Designing a nanobody against nicotinamide-nucleotide adenylyltransferase

One loop arginine stands out in this site on nicotinamide-nucleotide adenylyltransferase from Thermoplasmata: it offers a binder both a charged side chain and a backbone available for hydrogen bonding. The binder here is a nanobody of 118 residues. All structures and binding outcomes below come from computation, not from experiment.

Target sequence: MIVLFIGRFQPFHKGHLEVIKLYASKAEKILIGVGSAQYHHTLDNPFTYEERREMIRKSLEAEGIENFEIYPINDIHDYQRWVDHVASSLPKFDLVIARNPTTLKLFENKGYKVEKLPLLGGKDCRGSVIRKRMAEGKEWKHLVPAEVARYIEEIDGLSRIRQFYNSLLN

Starting nanobody: EVQLVESGGGLVQPGGSLRLSCAASGFEFRLYYMSWVRQAPGKGLEWIGRIEGRGGTEYNPSLKSLVTISRDNSKNTLYLQMNSLRAEDTATYYCARQDDFDPFFDYWGQGTTVTVSS

Folding the sequences together gives this model.
Amino acid sequence: MIVLFIGRFQPFHKGHLEVIKLYASKAEKILIGVGSAQYHHTLDNPFTYEERREMIRKSLEAEGIENFEIYPINDIHDYQRWVDHVASSLPKFDLVIARNPTTLKLFENKGYKVEKLPLLGGKDCRGSVIRKRMAEGKEWKHLVPAEVARYIEEIDGLSRIRQFYNSLLN
Amino acid sequence: EVQLVESGGGLVQPGGSLRLSCAASGFEFRLYYMSWVRQAPGKGLEWIGRIEGRGGTEYNPSLKSLVTISRDNSKNTLYLQMNSLRAEDTATYYCARQDDFDPFFDYWGQGTTVTVSS
């Protein structure tokens, strides 16, 4: 069974990791679809696809998870064609796992098997909360895998995010 | 708790105009990109456009000349202005917030229904 997990991963956080840990033990392979792959250096999408891929890869390797592949999925403005767009960007998959009801509905309407994810990692373990904490100088490292925290520091990611928040507040 | 509540729908004649509102609460509205999406009876979801926190907009090219998205961050309110309405614009209109987990939206309103009928 090959599982597709789609997310933006801005950044990859412990909630995402818990999903992958749950399914990696059951699946032959997990395909990780990085959505909004064309967007970067913005408030909502501060990190590039390559930066997000490295955060994910390093975190999964640190957990001893090897049965994964990571692919970019660019956004398109055509929901009727979006599932076919995703499928053309990836190897074949058997099951789509997602939390978002739009994603589930679109795939299910095209005949794919879907599974709804529960909220994992707690209420604060969300990309928007983590990014806001980074901008405000609040604690955030406990919400992400250690490899993500290290990588963000290596690329000076806090400075990047704070610049976007300062620009918004002016 | 995140809440999005659409209003302003109703019956309108072809060629008419309508302004929809979306009241947002439970999050820091000005920091989020917000979108309008619609679903005609028996059809799939159609993205209308989005608006950034500072007001920059992006539209579905097929609807660009017909709609205007705006926001009032002091009132936590998102707006959709629709002009020159046609029967094919009959749909349920939803406002939605950008999802942290995937490339779509994590919170949707219940929608407001617009019927364009002669």
């Amino acid at each position: 069974m090959i599982v597709l997990f789609i997310g933006r991963f801005q950044p990859f956080h412990k909630g995402h990791l818990e999903v992958i840990k749950l399914y990696a033990s059951k699946a032959e392979k997990i395909l990780i679809g990085v959505g909004s792959a064309q967007y970067h250096h913005t408030l909502d999408n501060p990190f590039t696809y390559e930066e997000r891929r490295e955060m994910i890869r390093k975190s999964l390797e640190a957990e001893g998870i090897e049965n994964f592949e990571i692919y970019p999925i660019n956004d398109i403005h055509d929901y009727q064609r979006w599932v076919d767009h995703v499928a053309s960007s990836l190897p074949k998959f058997d099951l789509v796992i997602a939390r978002n009801p739009t994603t589930l509905k679109l795939f299910e309407n095209k005949g794919y098997k879907v599974e709804k994810l529960p909220l994992l990692g707690g209420k604060d373990c969300r990309g928007s909360v983590i990014r806001k904490r980074m901008a405000e100088g609040k604690e955030w490292k406990h919400l992400v895998p250690a490899e993500v925290a290290r990588y963000i520091e290596e690329i000076d990611g806090l400075s990047r995010i704070r610049q976007f928040y300062n620009s918004l507040l002016n | 708790e995140v809440q999005l509540v659409e209003s302003g729908g109703g019956l309108v004649q072809p060629g008419g105009s309508l302004r929809l509102s979306c009241a947002a609460s439970g999050f820091e509205f000005r920091l989020y990109y917000m979108s309008w999406v619609r679903q005609a009876p028996g059809k799939g979801l159609e993205w209308i456009g989005r608006i950034e926190g500072r007001g920059g907009t992006e539209y579905n090219p097929s609807l660009k000349s017909l709609v205007t998205i705006s926001r009032d961050n002091s009132k936590n309110t998102l707006y959709l202005q629709m002009n020159s309405l046609r029967a094919e614009d009959t749909a349920t209109y939803y406002c939605a917030r950008q999802d942290d987990f995937d490339p779509f939206f994590d919170y949707w309103g219940q929608g407001t229904t617009v019927t364009v009928s002669s």

Numbering runs sequentially along each chain and follows no antibody scheme. At the start, the binder's CDR3 meets that arginine, target R8, and reaches target Y79, W82 and N100. CDR1 lies against target S128, K132 and Y165, while CDR2 touches target H77 and L168. Each round edits the parent sequence, meaning the best nanobody so far.

1. Is F105Y a gain, a loss or neutral for binding? It is predicted to be neutral, and the parent sequence stays. Either ring at this CDR3 position rests against target Y79, and the backbone hydrogen bond to target N100 persists. The added hydroxyl finds no new partner.

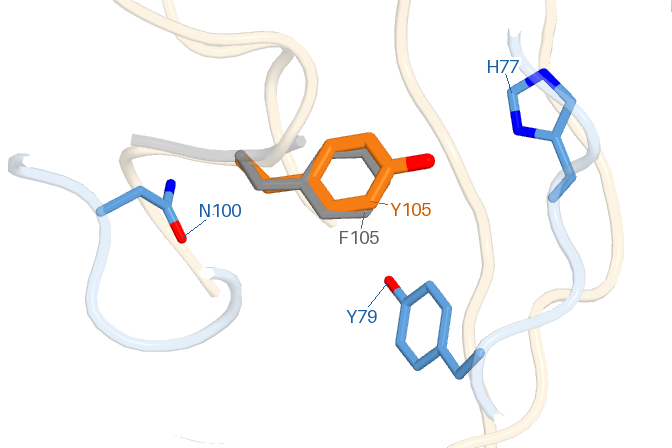
F105Y is shown near target H77, Y79 and N100, with the old side chain gray, the new one orange and target residues blue. Each close-up shows one of several predicted models, with close polar atoms joined by dashes; only those that persist from model to model count as bonds in the text.

2. Can I order E28W, R30M and F101Y together without worrying about losing binding? No, predicted binding drops. In the parent sequence, E28 in CDR1 forms a salt bridge with target K132, and binder R30 grazes target L168 and L169. F101 in CDR3 lies against target F5 and H16. The variant cannot be placed reliably, so its contacts are unknown and no single edit takes the blame.

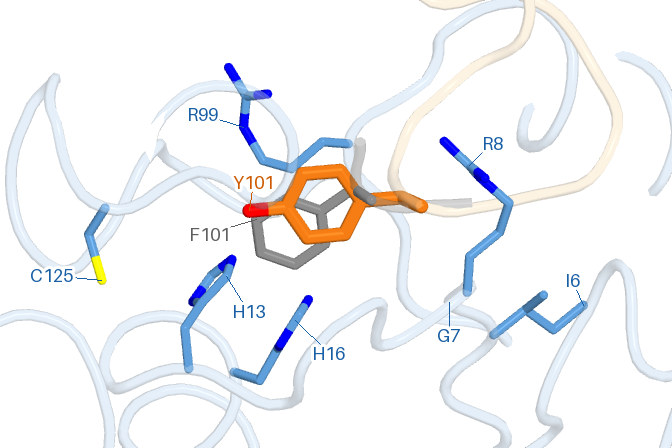
F101Y is shown among target R8, H13, H16 and R99.

3. Does L31I strengthen the binder's hold on the target? No, predicted binding stays roughly where it was, and the edit is not kept. This CDR1 side chain still touches target Y165 but trades target K132 for L43 and L168. One set of greasy contacts seems about as useful as the other.

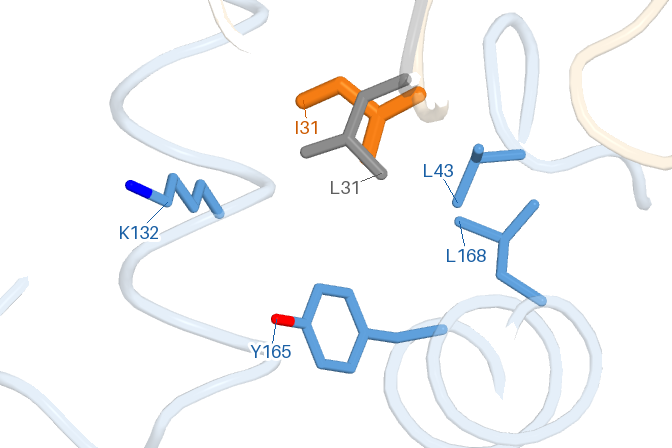
L31I appears beside target L43, K132, Y165 and L168.

4. Is it correct to say that E28Q outperforms the parent sequence? No, it is predicted to underperform. Glutamine has nearly the shape of glutamate but lacks the charge that pairs with target K132. The variant has no dependable pose, but this lone edit suggests that the salt bridge matters, despite the like charge of target E136 nearby.

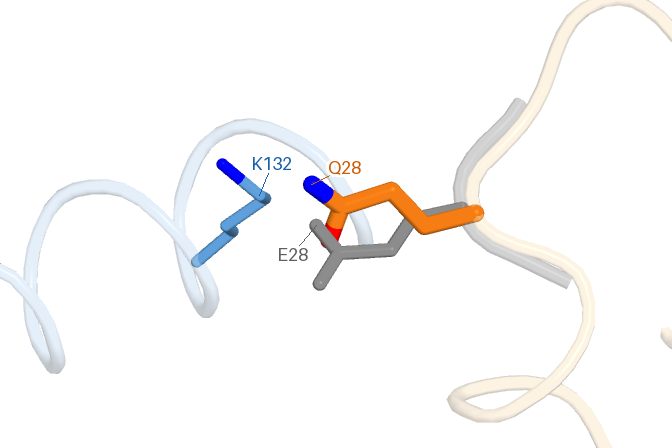
E28Q is drawn with target K132.

5. Can E58A, D102S and D106K together be regarded as beneficial for engaging the target? No, they are computed to be detrimental. In the parent sequence, E58 in CDR2 hydrogen-bonds to target H77. In CDR3, D102 hydrogen-bonds to target T103, and binder D106 only brushes target N100. Removing these acids may cost polar contacts, but the variant's placement is uncertain and the effects cannot be separated.

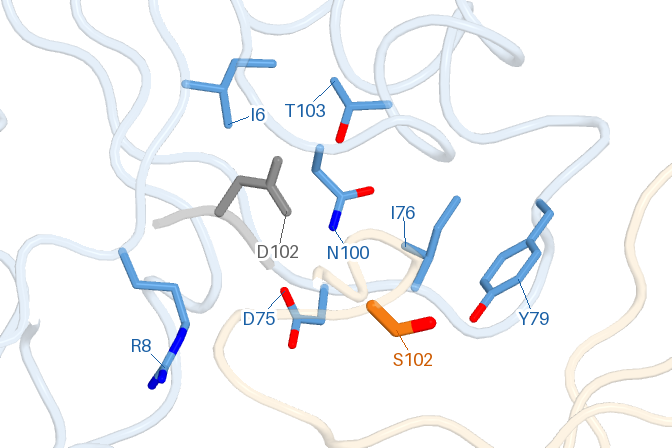
D102S, with the variant laid onto the parent sequence's pose, is shown near target I6, N100 and T103.

6. Is the combination of Q98Y, D100L and F101H a gain, a loss or neutral? It is a predicted loss. All three edits lie in CDR3, where Q98 hardly reaches the target and F101 leans on target F5 and H16. Binder D100 forms salt bridges with target R8 and R131 and hydrogen bonds with target S128, which a leucine side chain cannot do. That is a plausible cost, though the edits come together and yield no trustworthy pose.

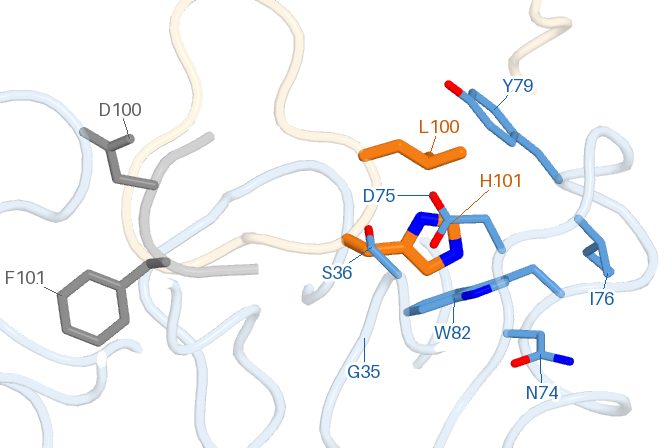
F101H and D100L, laid onto the parent sequence's pose, appear with target G35, D75, Y79 and W82.

7. Can I order F101R without risking binding? No, binding is expected to fall. The phenylalanine sets its ring against target F5 and H16 and pairs its backbone with that of target R8. The arginine variant has no reliable pose. A positive charge may be unwelcome in a pocket bordered by target R99 and R126.

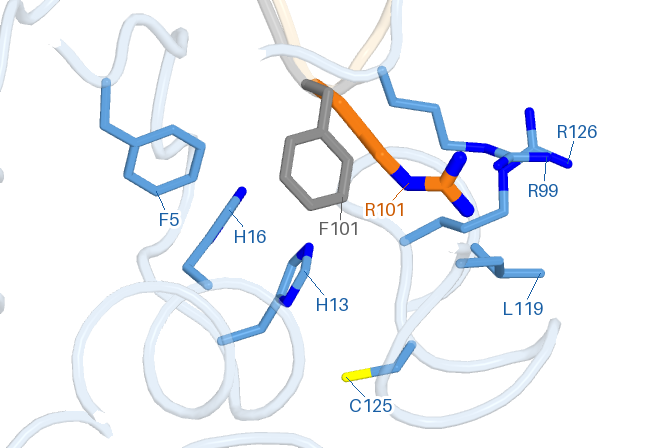
F101R is shown with target F5, H16, R99 and R126.

8. Does Y33A strengthen the binder's hold? Yes, predicted binding improves greatly, and this variant becomes the parent sequence. The CDR1 tyrosine presses against target D44, whereas alanine scarcely reaches it. Elsewhere, binder F104 gains contact with target T103. The bulky ring may have been keeping CDR3 from settling, a reminder that a contact is not always a benefit.

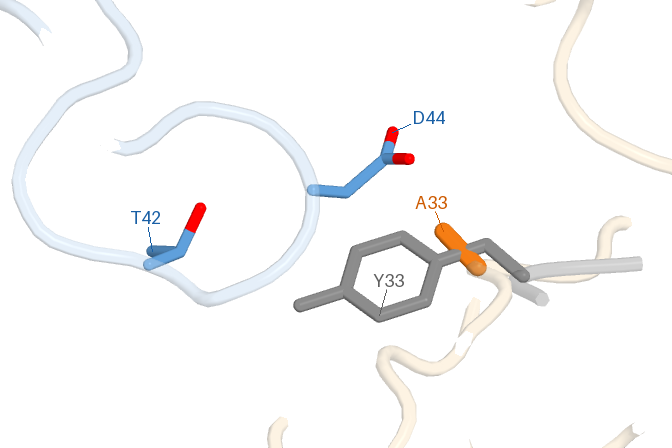
Y33A appears beside target T42 and D44.

9. Is it fair to say that G53A outperforms the new parent sequence? No, computed performance is on par, so glycine stays. In CDR2, the glycine skims target L168, and alanine skims both target L43 and L168. There seems to be room for a methyl group, with little reward for adding it.

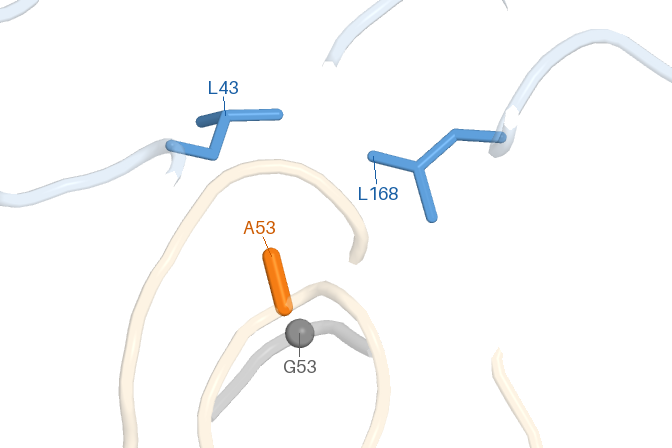
G53A is drawn with target L43 and L168.

10. Can G53Y be regarded as beneficial? No, it is predicted to be strongly detrimental. Tyrosine reaches much farther than glycine and lies against target L43, F164 and L168, but binder R54 loses its own contact with target L168. Since alanine is tolerated here, the likely trouble is a large ring crowding its neighbour.

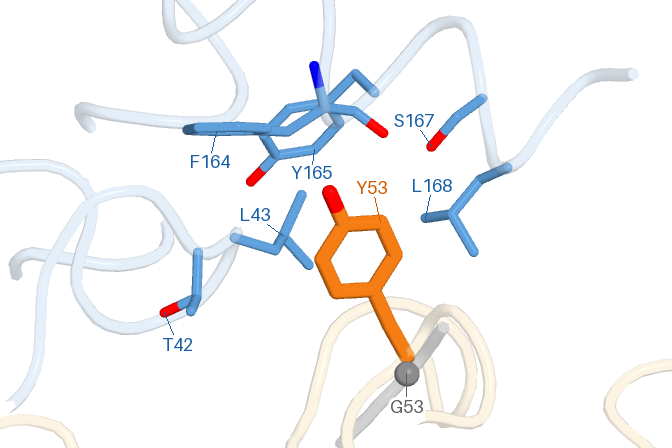
G53Y is shown among target L43, F164, Y165 and L168.

11. Do R30Y, F101Y and D102N add up to a gain, a loss or no change? They give a predicted loss. Binder Y30 makes fuller contact than the arginine, resting on target Y165 and L168. Binder Y101 meets target H13 and H16 but gives up the backbone hydrogen bond with target R8, and binder N102 loses the bond to target T103. Those missing bonds may outweigh the additions, which include a salt bridge from binder D100 to target R8, though no edit is isolated.

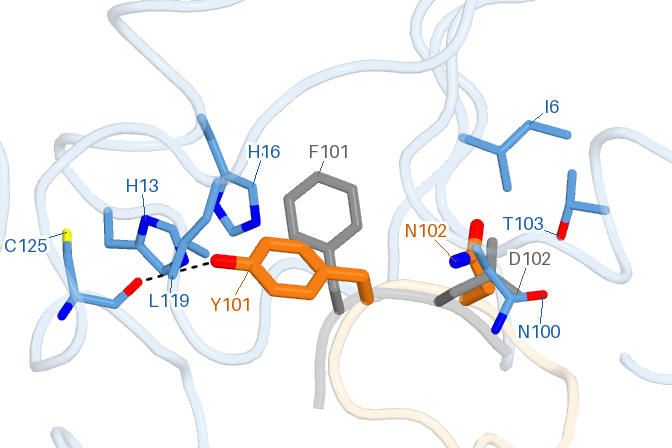
F101Y and D102N appear with target H13, H16, N100 and T103.

12. Can I order R30L, F101W and D106H without worrying about binding? Yes, it is expected to hold steady, though the edits are not carried forward. Binder W101 keeps the backbone bond with target R8 and fills the pocket lined by target F5, H13, H16, V19 and R99. Binder L30 settles on target L168, while binder H106 has no lasting contact. Binder D99 loses its hydrogen bond to target N100, so gains and losses may cancel.

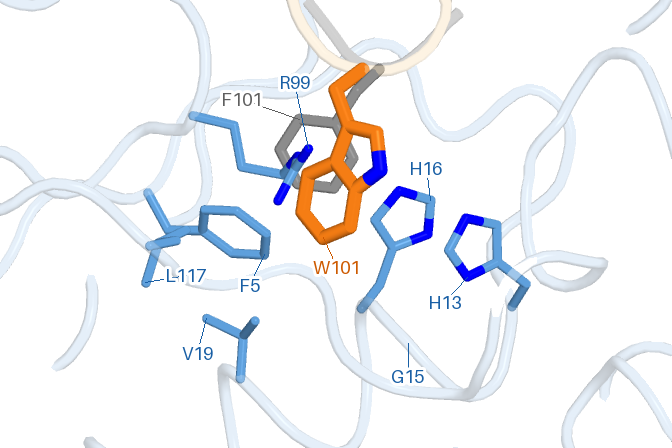
F101W is shown among target F5, H13, H16, V19 and R99.

13. Does F104D strengthen the hold on the target? No, predicted binding gets far weaker. This CDR3 phenylalanine nestles among target Y79, W82, T102, T103 and L106. Aspartate makes only glancing contacts, and binder D102 loses its hydrogen bond to target T103. A short, charged side chain probably leaves this largely hydrophobic pocket unfilled and is costly to remove from water.

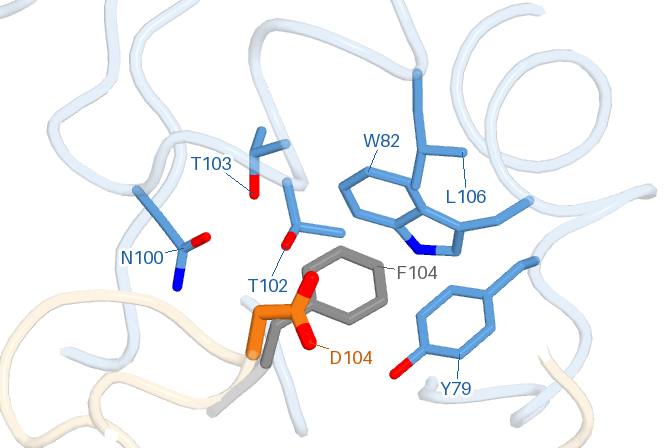
F104D is drawn with target Y79, W82, T103 and L106.

14. Is it correct that the variant with L31Q, Y32R and D99R outperforms the parent sequence? No, it is predicted to underperform by a wide margin. In CDR1, Q31 keeps target L43 but loses Y165, and binder R32 lacks the tyrosine's hydrogen bond to target S128. In CDR3, R99 loses the aspartate's bonds to target R8 and N100. The whole pose shifts, and the salt bridge from binder E28 to target K132 breaks, so the damage cannot be traced to one edit.

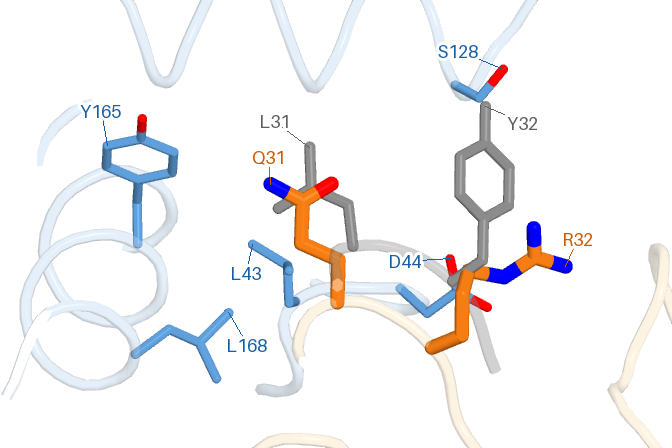
L31Q and Y32R appear near target L43, D44, S128 and Y165.

15. Can R50L be counted as beneficial for engaging the target? No, it is modelled as detrimental. The CDR2 arginine lies against target Y39, while leucine only just reaches target Y39 and H77. Arginine's length and flat end may suit that aromatic surface better. Binder D100 gains a salt bridge with target R8, which apparently does not compensate.

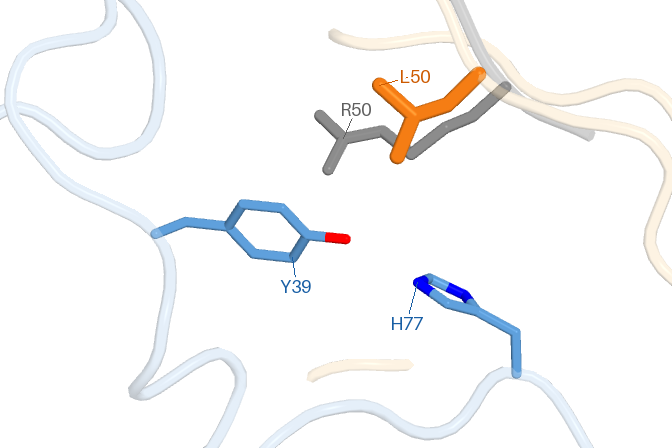
R50L is shown beside target Y39 and H77.

16. Is E58K a gain, a loss or neutral? It is a large predicted loss. In the current parent sequence, this CDR2 glutamate both touches and hydrogen-bonds to target Y39. Lysine keeps the contact without the bond, and binder D100 loses contact with target G127. The position seems to need a hydrogen-bond acceptor or a negative charge, and lysine supplies neither.

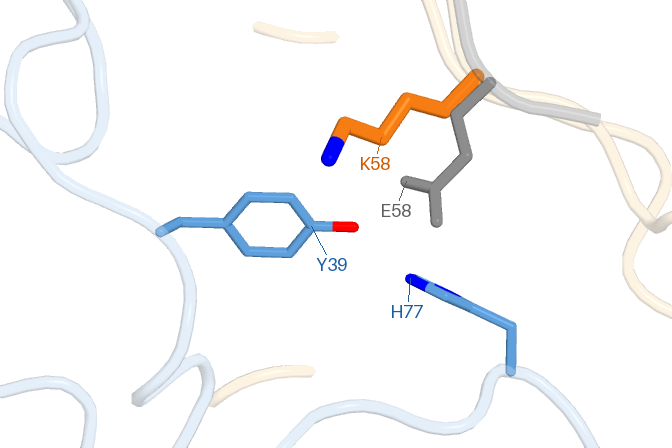
E58K is drawn with target Y39 and H77.

17. Can I order F105N without worrying about losing binding? Yes, binding is predicted to improve greatly, and the variant becomes the parent sequence. Before and after, this CDR3 position bonds to target N100 through its backbone. The gains appear in the framework, where binder V37 meets target Y79 and the backbone of binder L45 hydrogen-bonds to target Q80. Tyrosine here was neutral in an earlier background, so removing the ring may be what lets the framework approach.

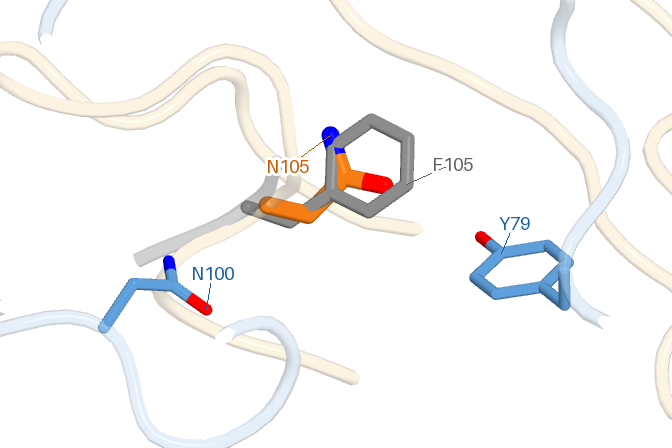
F105N appears with target Y79 and N100.

18. Do G53A, F101Y and F104H together strengthen the binder's hold? Yes, predicted binding improves, and all three are kept. Binder A53 rests on target L43, which glycine only brushed. Binder Y101 retains the backbone bond with target R8, trades target H16 for L119 and R126, and hydrogen-bonds to the backbone of target C125. Binder H104 loses target L106 but keeps a ring against target Y79 and W82 and adds a hydrogen bond to target T103. The new polar bonds may help, but the credit belongs to the set.

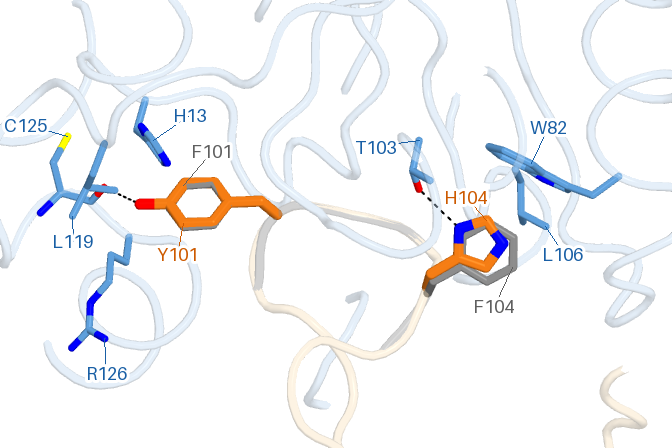
F101Y and F104H are shown with target W82, T103, L119, C125 and R126.

The best design overall carries Y33A, G53A, F101Y, F104H and F105N. It is predicted to bind far better than the starting nanobody, and its interface is modelled with confidence.

Final nanobody: EVQLVESGGGLVQPGGSLRLSCAASGFEFRLYAMSWVRQAPGKGLEWIGRIEARGGTEYNPSLKSLVTISRDNSKNTLYLQMNSLRAEDTATYYCARQDDYDPHNDYWGQGTTVTVSS

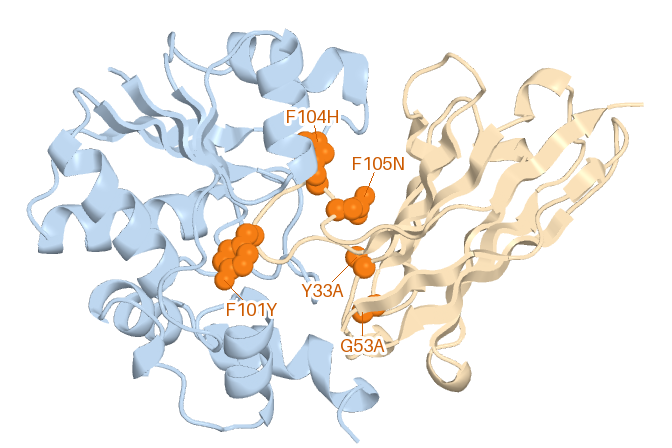
The whole final complex shows the target in pale blue and the binder in pale orange, with side chains that differ from the start as orange spheres.

The predictions favor a binder whose CDR3 carries the core of the interface. Binder D99 hydrogen-bonds to target N100, binder D100 engages target S128 and R131, and binder D102 bonds to target T103. Every variant replacing one of these acids fares worse, although each includes other edits. Binder position 101 suits a large aromatic residue with its backbone paired to target R8, and tyrosine there appears in both losing and winning combinations. Binder position 104 wants a ring against target Y79 and W82.

Around that core, the predictions favor glutamate at binder position 28 facing target K132, with binder R50 and E58 against target Y39. They also favor modest size: alanine at binder position 33, glycine or alanine at 53, and asparagine at 105. The largest predicted gains both come from removing an aromatic ring.

In the binder, the predictions argue against removing the charge at 28, reversing it at 58, or placing a large ring at 53, arginine at 101 or aspartate at 104. Extra contacts alone are a poor guide, since the salt bridge from binder D100 to target R8 returns in several losing variants and is absent from the final design.